Designing a minibinder against a Verrucomicrobiota deaminase

An arginine on a helix near the target's C-terminus placed a positive charge at one edge of the binding site. Beside it lay a largely hydrophobic surface of strands, rich in phenylalanine and bordered by polar loops. The target was a CMP/dCMP-type deaminase domain-containing protein from Verrucomicrobiota, possibly a single domain of it, and the binder was an 89-residue helical miniprotein. All structures and binding effects described here came from computation, not experiment.

Target sequence: MDEELSRIESSCLKEKRGGPFGAFVFDKNGNIIASAQNAVIAKNDPTAHAEIEAIRAACAKLGTYDLSGYSIYASGYPCPMCMSAILWSRIDTLFYSATYADAEKIGFRDDFIRVVLGGNENPIPPELLKIERIQSDRLEEIYESYAKTGEIY

Starting binder sequence: SLAEERERRLRALERELLAELERRGGEPDDEETQALKVRAKVRLAVALLEDMFELGGPTEEELAAEFNRRMGRVRSAFEARQRARRAAQ

A model of the two together, with the target as the first chain:
Amino acid sequence: MDEELSRIESSCLKEKRGGPFGAFVFDKNGNIIASAQNAVIAKNDPTAHAEIEAIRAACAKLGTYDLSGYSIYASGYPCPMCMSAILWSRIDTLFYSATYADAEKIGFRDDFIRVVLGGNENPIPPELLKIERIQSDRLEEIYESYAKTGEIY
Amino acid sequence: SLAEERERRLRALERELLAELERRGGEPDDEETQALKVRAKVRLAVALLEDMFELGGPTEEELAAEFNRRMGRVRSAFEARQRARRAAQ
């Protein structure tokens, strides 16, 4: 009973970190160099998306700003800020699971940013960034559950 | 238990990853084959992240360490199977 209550309290504290957003940076052999979760609420930093945190952690660990040959996984399709950061870092491949539509269901509001920036209708050339979806029914369920109880920001 | 179910899922993914590595070989490979090997490893990382979101648990550092430990196990098994295959030739 006490252990169960402690787990419940720990889960509530984790819910204050931000939405169900995580990111991993992988080296050329597929080892994780850095992982991060969304920290916007925890850090009071509107730019502390999981992708940004993971790229910064990877670069700091490696002592470089150049992640050529590296891959990143993002639990949701990156917003324009994070997509630009991925491109600036020279990451070769992006893997993602949840779509923009999934993120809209839970109220994360980056659609005005895409409108203001002029909406890019041109796909990113594969030689700059390969983009592959990793289908996950579990993650879709996690997003739906969060939409019912989580904080929107 | 939830921990036993989690371990069963993760061991199944390790077996799938091992099988994928064997299908693609262990010798020098082209960029496409290397990318497919990375993609398979991403599946394991996603499963760990999903468990963290649903079950609570490790810090980002602990999650990365668990991933790398499980990958080490897969790599060791792959190397052992390659040795056995060469010895049978």
């Amino acid at each position: 009973m006490d252990e169960e209550l402690s787990r419940i309290e720990s889960s509530c504290l984790k819910e204050k970190r931000g939405g169900p957003f995580g990111a991993f940076v992988f080296d050329k052999n597929g080892n994780i160099i850095a992982s991060a979760q969304n920290a916007v609420i925890a850090k009071n930093d509107p730019t502390a998306h999981a992708e940004i945190e993971a790229i910064r952690a990877a670069c700091a660990k490696l002592g470089t700003y150049d992640l050529s040959g590296y891959s990143i996984y993002a639990s949701g399709y990156p917003c324009p800020m994070c997509m630009s950061a991925i491109l600036w870092s020279r990451i070769d491949t992006l893997f993602y699971s949840a779509t923009y539509a999934d993120a809209e269901k839970i109220g994360f509001r980056d659609d005005f940013i895409r409108v203001v920036l002029g909406g890019n209708e041109n796909p990113i050339p594969p030689e700059l960034l390969k983009i592959e979806r990793i289908q996950s029914d579990r993650l879709e369920e996690i997003y739906e559950s969060y939409a019912k109880t989580g904080e929107i920001y | 238990s939830l921990a036993e179910e989690r371990e069963r899922r993760l061991r199944a993914l390790e077996r799938e990853l091992l099988a994928e590595l064997e299908r693609r070989g262990g010798e020098p490979d082209d960029e496409e084959t290397q990318a497919l090997k990375v993609r398979a490893k991403v599946r394991l990382a996603v499963a760990l992240l999903e468990d963290m979101f649903e079950l609570g648990g490790p810090t980002e550092e602990e999650l990365a360490a668990e991933f790398n430990r499980r990958m080490g196990r897969v790599r060791s098994a792959f190397e052992a199977r390659q040795r056995a295959r060469r010895a049978a030739q």

The binder's second helix laid Val42, Ala45, Val46 and Leu49 across a patch formed by target Phe24, Phe26, Tyr73 and Phe95, while its Glu50, Asp51 and Glu54 formed salt bridges with the arginine, target Arg138. The third helix ran alongside target Asn31 to Gln37. Each variant was made from the best design so far and compared with it, and every edit was in the binder.

1. Arg39Glu/Leu63Phe changed both interface helices. Arg39 had rested on target Phe95 and Ile134 and formed a salt bridge with Glu132, while Leu63 had touched target Phe24. The pair came out behind in the prediction. Glu39 made no lasting contact, and Phe63 left target Phe24 for Ile32 and Ser35. Either the lost salt bridge or the altered packing could have been responsible.

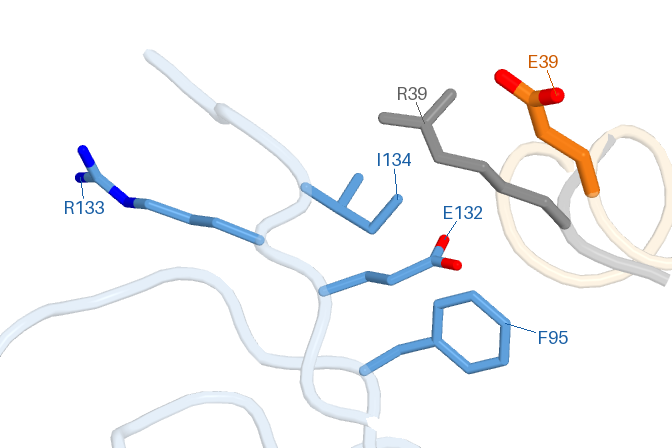
Arg39Glu near target Phe95, Glu132 and Ile134, with the old side chain in gray, the new one in orange and target residues in blue. Dashes in these pictures mark polar contacts in a single prediction; some don't hold up in repeat predictions, and the text doesn't count them.

2. Arg9Pro/Val42Ile replaced a first-helix arginine near the like charge of target Arg138 and a valine nestled among target Phe26, Tyr73 and Phe95. The combination was predicted to be harmless but was not kept. Pro9 had no stable partner, and Ile42 added target Ile134 to the valine's contacts. There seemed to be room for an extra methyl group.

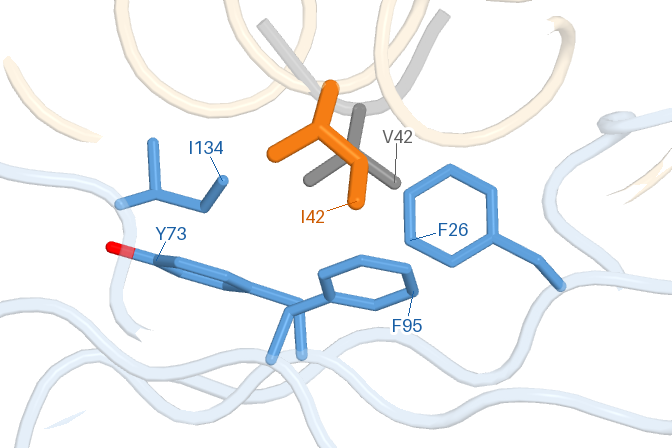
Val42Ile among target Phe26, Tyr73, Phe95 and Ile134.

3. Glu50Asp shortened a side chain that had hydrogen-bonded to target Ser136, touched Ile142 and formed a salt bridge with Arg138. The result was a predicted loss. Asp50 kept the salt bridge but not the other contacts, and neighboring Asp51 lost its own bridge to target Arg138. Charge alone was apparently insufficient here.

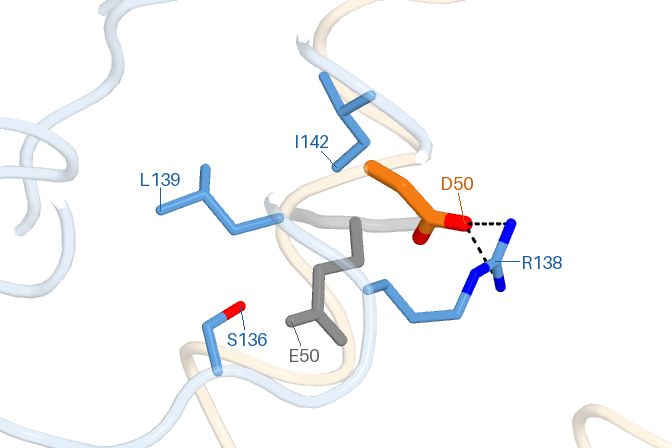
Glu50Asp beside target Ser136, Arg138 and Ile142.

4. Glu60Asp made the same substitution in the third helix, where Glu60 had formed a salt bridge with target Arg17, hydrogen-bonded to Ser35 and Gln37, and touched Ala36. This variant scored above its parent and became the best design so far. Asp60 hydrogen-bonded to target Ser35 and stayed against Ala36, without the salt bridge. The shorter acid may have fitted more comfortably against the strand, though the contacts alone did not explain the gain.

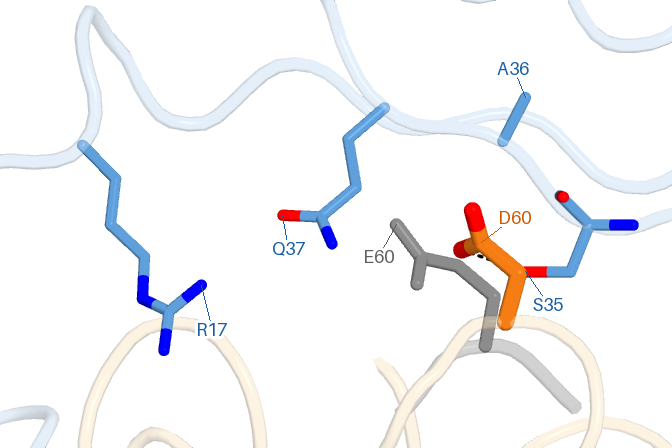
Glu60Asp with target Arg17, Ser35, Ala36 and Gln37.

5. Gly56Asn added a side chain in the loop between the interface helices, where the glycine had only grazed target Ser11. A large predicted loss followed. Asn56 found no stable partner, and the contacts offered little explanation. Glycine permits backbone angles that are costly for most residues, and this turn may have depended on them.

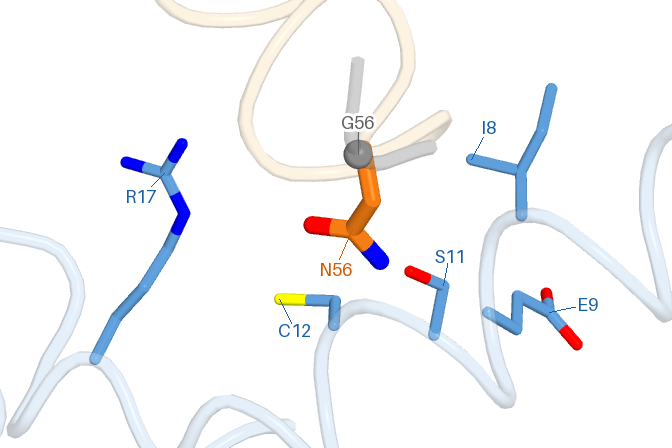
Gly56Asn near target Ile8, Ser11 and Cys12.

6. Leu55Lys placed a charge at the end of the second helix, where leucine had brushed target Arg7 and Ile8. The prediction was essentially unchanged, and the edit was left behind. Lys55 made no persistent contact, suggesting that this position contributed little to the interface.

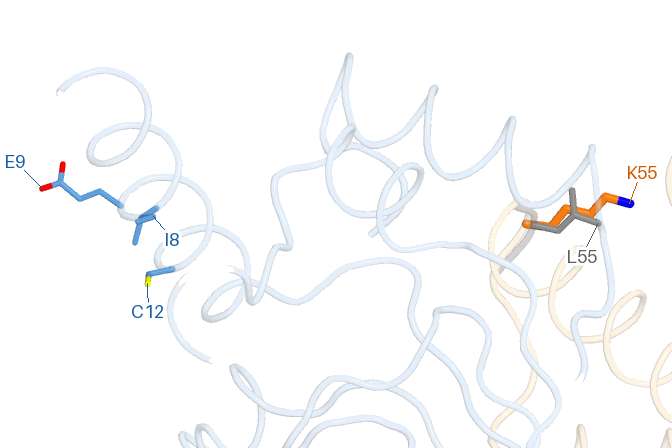
Leu55Lys near target Ile8, Glu9 and Cys12.

7. Phe67Leu removed a third-helix ring that had lain against target Phe26, Asn31 and Ile32. It was predicted to be harmful. Leu67 reached only target Ile32, and the binder's Asn68 lost its hold on target Asn31 and the Ile32 backbone. The broad ring probably filled a space that leucine could not span.

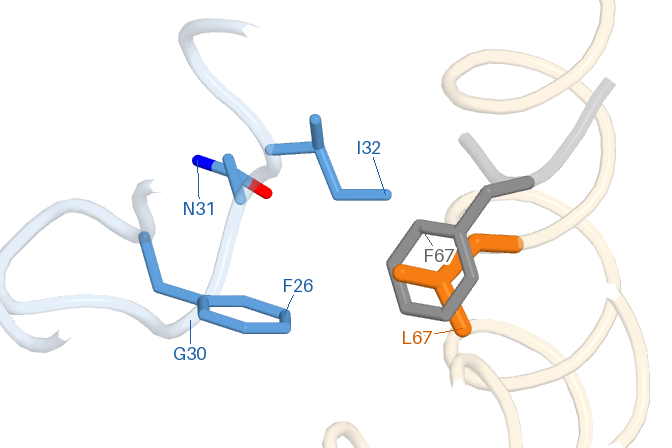
Phe67Leu beside target Phe26, Asn31 and Ile32.

8. Arg69Ala trimmed a third-helix residue that had no regular contact with the target. The variant scored level with the best design so far and was not adopted. Ala69 was equally uninvolved, as expected outside the interface.

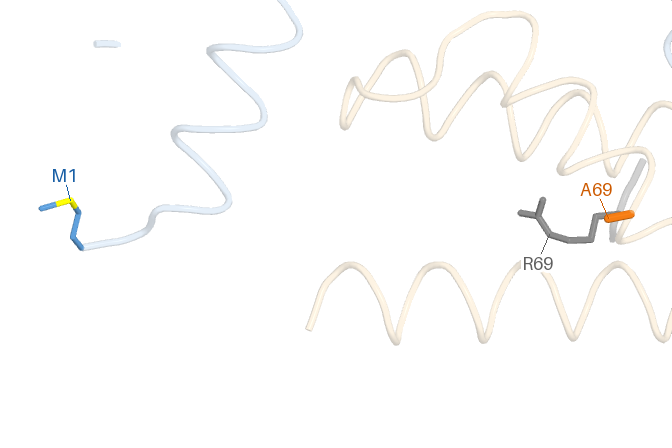
Arg69Ala shown with target Met1.

9. Met71Phe changed another third-helix residue without a regular target partner. It brought a predicted gain and was carried forward. Phe71 settled against target Gly30 and the binder shifted, bringing its Lys41 onto target Phe26 and its Arg75 into a hydrogen bond with the target's Asn29 backbone. Glycine leaves the backbone exposed, which probably gave the flat ring a surface to cover.

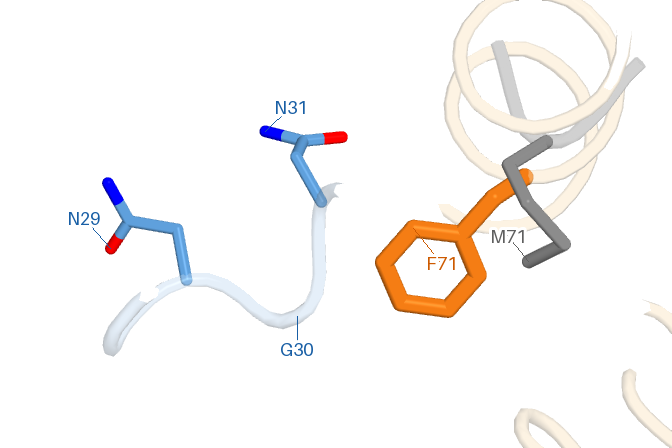
Met71Phe beside target Asn29, Gly30 and Asn31.

10. Arg9Lys/Arg75Gln replaced the arginine near target Arg138 and the one bonded to the backbone of target Asn29. The variant fell far behind in the prediction. Lys9 preserved the like-charge pairing, whereas Gln75 no longer engaged the target. The missing hydrogen bond was the likelier cause, although neither edit was tested alone.

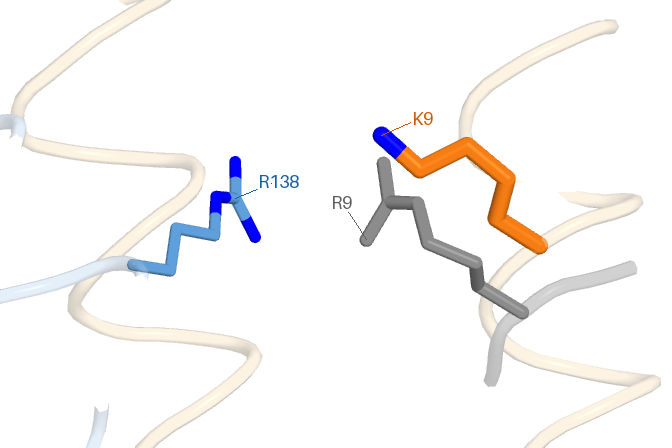
Arg9Lys beside target Arg138.

11. Glu50Asp was tried again, now with Asp60 and Phe71 present. Here Glu50 had contacted target Ser136, Arg138 and Ile142 and also hydrogen-bonded to the Leu139 backbone. The predicted loss was large. Asp50 kept its bond to target Ser136 and still touched Arg138 and Ile142, but lost the salt bridge and the bond to Leu139. In both settings, aspartate appeared too short to satisfy all of glutamate's partners at once.

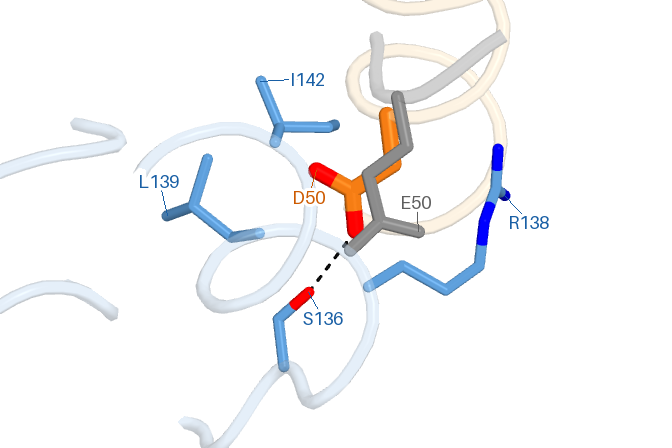
Glu50Asp with target Ser136, Arg138, Leu139 and Ile142.

12. Leu55Lys was also revisited, with the leucine now only skimming target Arg7. The edit was predicted to be harmless and was not retained. Lys55 merely brushed target Ser11, consistent with a tolerant position at the rim.

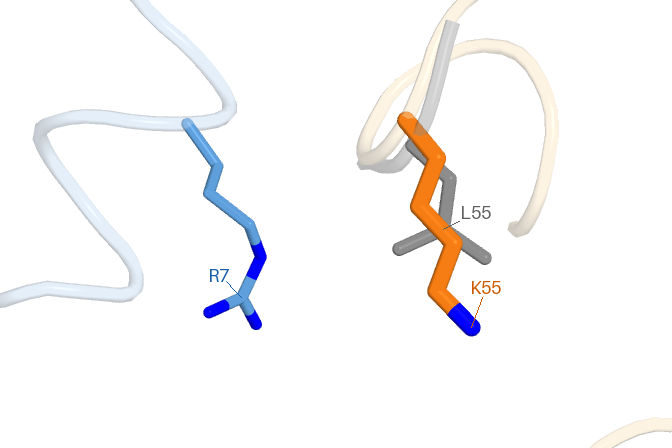
Leu55Lys near target Arg7.

13. Ala64Ile enlarged a small third-helix residue that had sat against target Ile32. It scored below the best design so far. Ile64 additionally reached target Ala34 and Ser35, but the binder's Arg39, Lys41 and Asp60 lost contact with target Ile134, Phe26 and Ala36, respectively. The bulk may have wedged the helix outward, trading established packing for new.

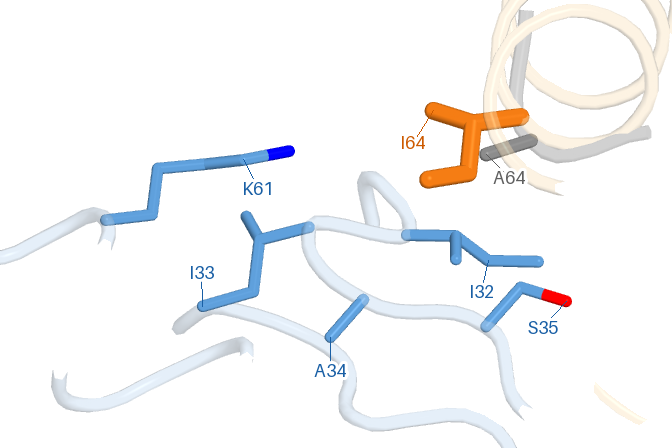
Ala64Ile beside target Ile32, Ala34 and Ser35.

14. Ala45Gly/Val46Lys altered the middle of the second helix, where Ala45 had touched target Phe24 and Phe26, and Val46 had touched target Tyr73. Together they gave a predicted loss. Gly45 made only glancing contact with target Phe24, while Lys46 kept Tyr73, reached Ile134 and hydrogen-bonded to Ser136. The missing methyl group, glycine's low helix propensity or a partly buried charge could each have outweighed the new contacts.

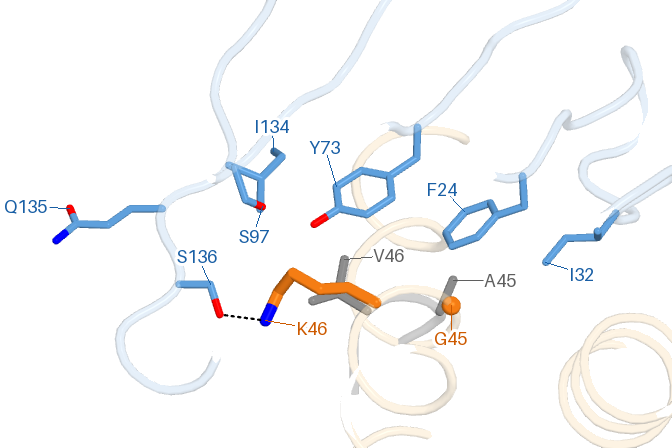
Ala45Gly/Val46Lys with target Phe24, Tyr73, Ile134 and Ser136.

15. Arg9Gln/Leu49Phe neutralized the charge near target Arg138 and enlarged a leucine seated on target Gly22 and Phe24. This variant scored far below its parent. Gln9 had no lasting partner, and Phe49 touched the same residues as leucine, while the binder's Phe53 lost target Phe21 and Leu139. Crowding by the new ring was a plausible cause, but the paired edits left that unproven.

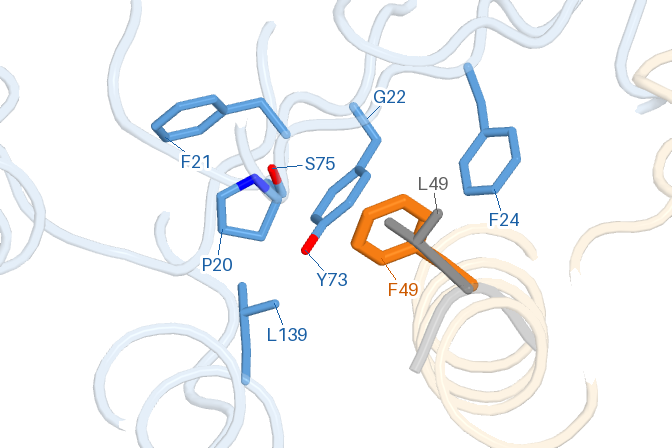
Leu49Phe among target Phe21, Gly22, Phe24 and Leu139.

16. Ala64Gln put a long polar side chain where alanine had met target Ile32. It was predicted to be strongly harmful. Gln64 touched only that residue, and the binder's Arg39, Lys41 and Asp60 lost the same contacts as with isoleucine. Both results suggested limited room, and an amide without a hydrogen-bond partner may have added a further cost.

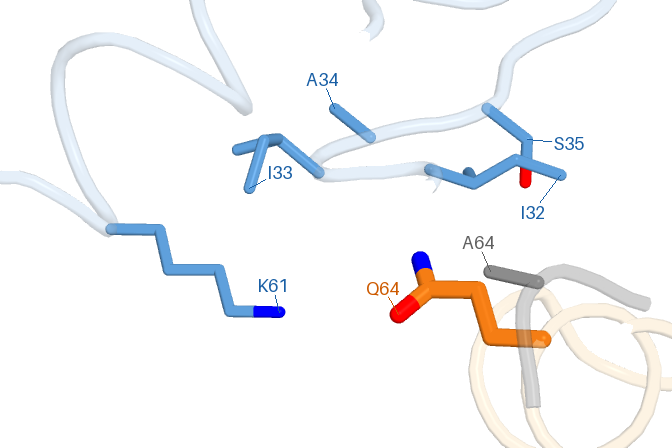
Ala64Gln beside target Ile32, Ala34 and Ser35.

17. Arg39Glu/Lys41Gly removed two positive charges from the second helix. Arg39 had formed a salt bridge with target Glu132, bonded to the Arg133 backbone and touched Ile134, while Lys41 had lain against target Phe26 and Gly30. The pair came out ahead in the prediction and became the best design so far. Glu39 touched target Phe95 despite the like charge of nearby Glu132, and Gly41 only grazed target Phe26. The binder's Phe67 and Arg75 gained contacts with target Asn31, so removing the lysine may have let that loop settle closer. Arg39Glu had also been part of a predicted loss in variant 1, and neither edit could be credited alone.

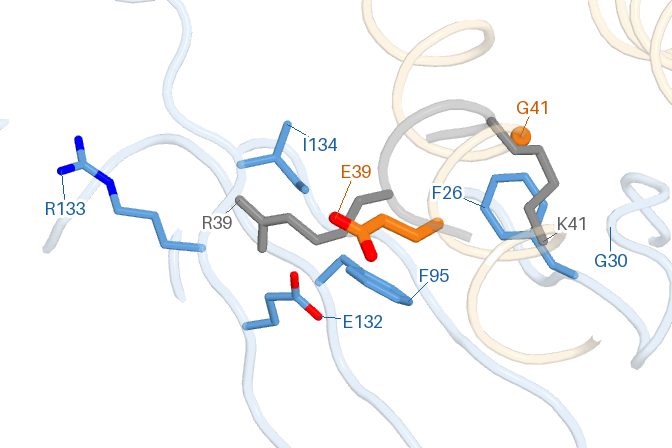
Arg39Glu/Lys41Gly with target Phe26, Gly30, Phe95 and Glu132.

18. Glu39Pro replaced the acid that had touched target Phe95 and sat near Glu132. It made no appreciable difference to the prediction, so Glu39 stayed. Pro39 kept the contact with target Phe95 without the like-charge pairing, suggesting that a charge was unnecessary here.

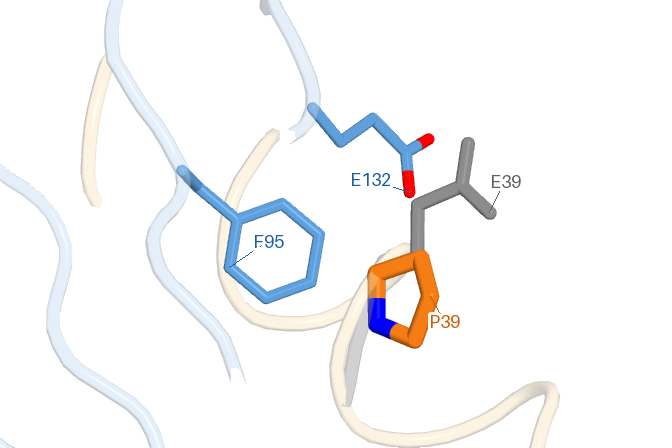
Glu39Pro beside target Phe95 and Glu132.

The best design overall was variant 17, which carried Arg39Glu/Lys41Gly/Glu60Asp/Met71Phe. It scored far above the starting design, and its interface was predicted with confidence.

Final binder sequence: SLAEERERRLRALERELLAELERRGGEPDDEETQALKVEAGVRLAVALLEDMFELGGPTDEELAAEFNRRFGRVRSAFEARQRARRAAQ

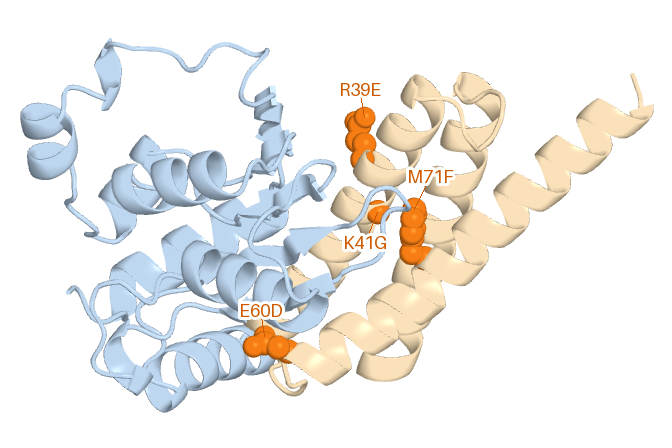
The whole final complex, with the target in pale blue, the binder in pale orange and side chains that differ from the start as orange spheres.

Against this target, the predictions favored a close-fitting hydrophobic face. Binder Val42, Ala45, Val46, Leu49 and Leu63 covered the patch around target Phe24, Phe26, Tyr73 and Phe95, and binder Phe53 met target Pro20, Phe21, Leu139 and Ile142. Along the neighboring loop and strand, the preferred binder residues were phenylalanine at 67 and 71, a small alanine at 64 and a short aspartate at 60, with Asn68 and Arg75 supplying backbone hydrogen bonds. Target Arg138 was served by the binder's acidic cluster of Glu50, Asp51 and Glu54, with glutamate's full reach favored at 50.

The predictions argued against shortening Glu50, shrinking Phe67, enlarging Ala64 or replacing the loop's Gly56 with asparagine. Paired edits gave less certain warnings against phenylalanine at 49 or 63, glycine at 45, lysine at 46 and the loss of Arg75, and similarly qualified support for glycine at 41. Binder positions 55 and 69 tolerated the changes tried, as did 39 once Gly41 was present. Overall, the predictions rewarded side chains sized to their space more reliably than additional contacts or salt bridges.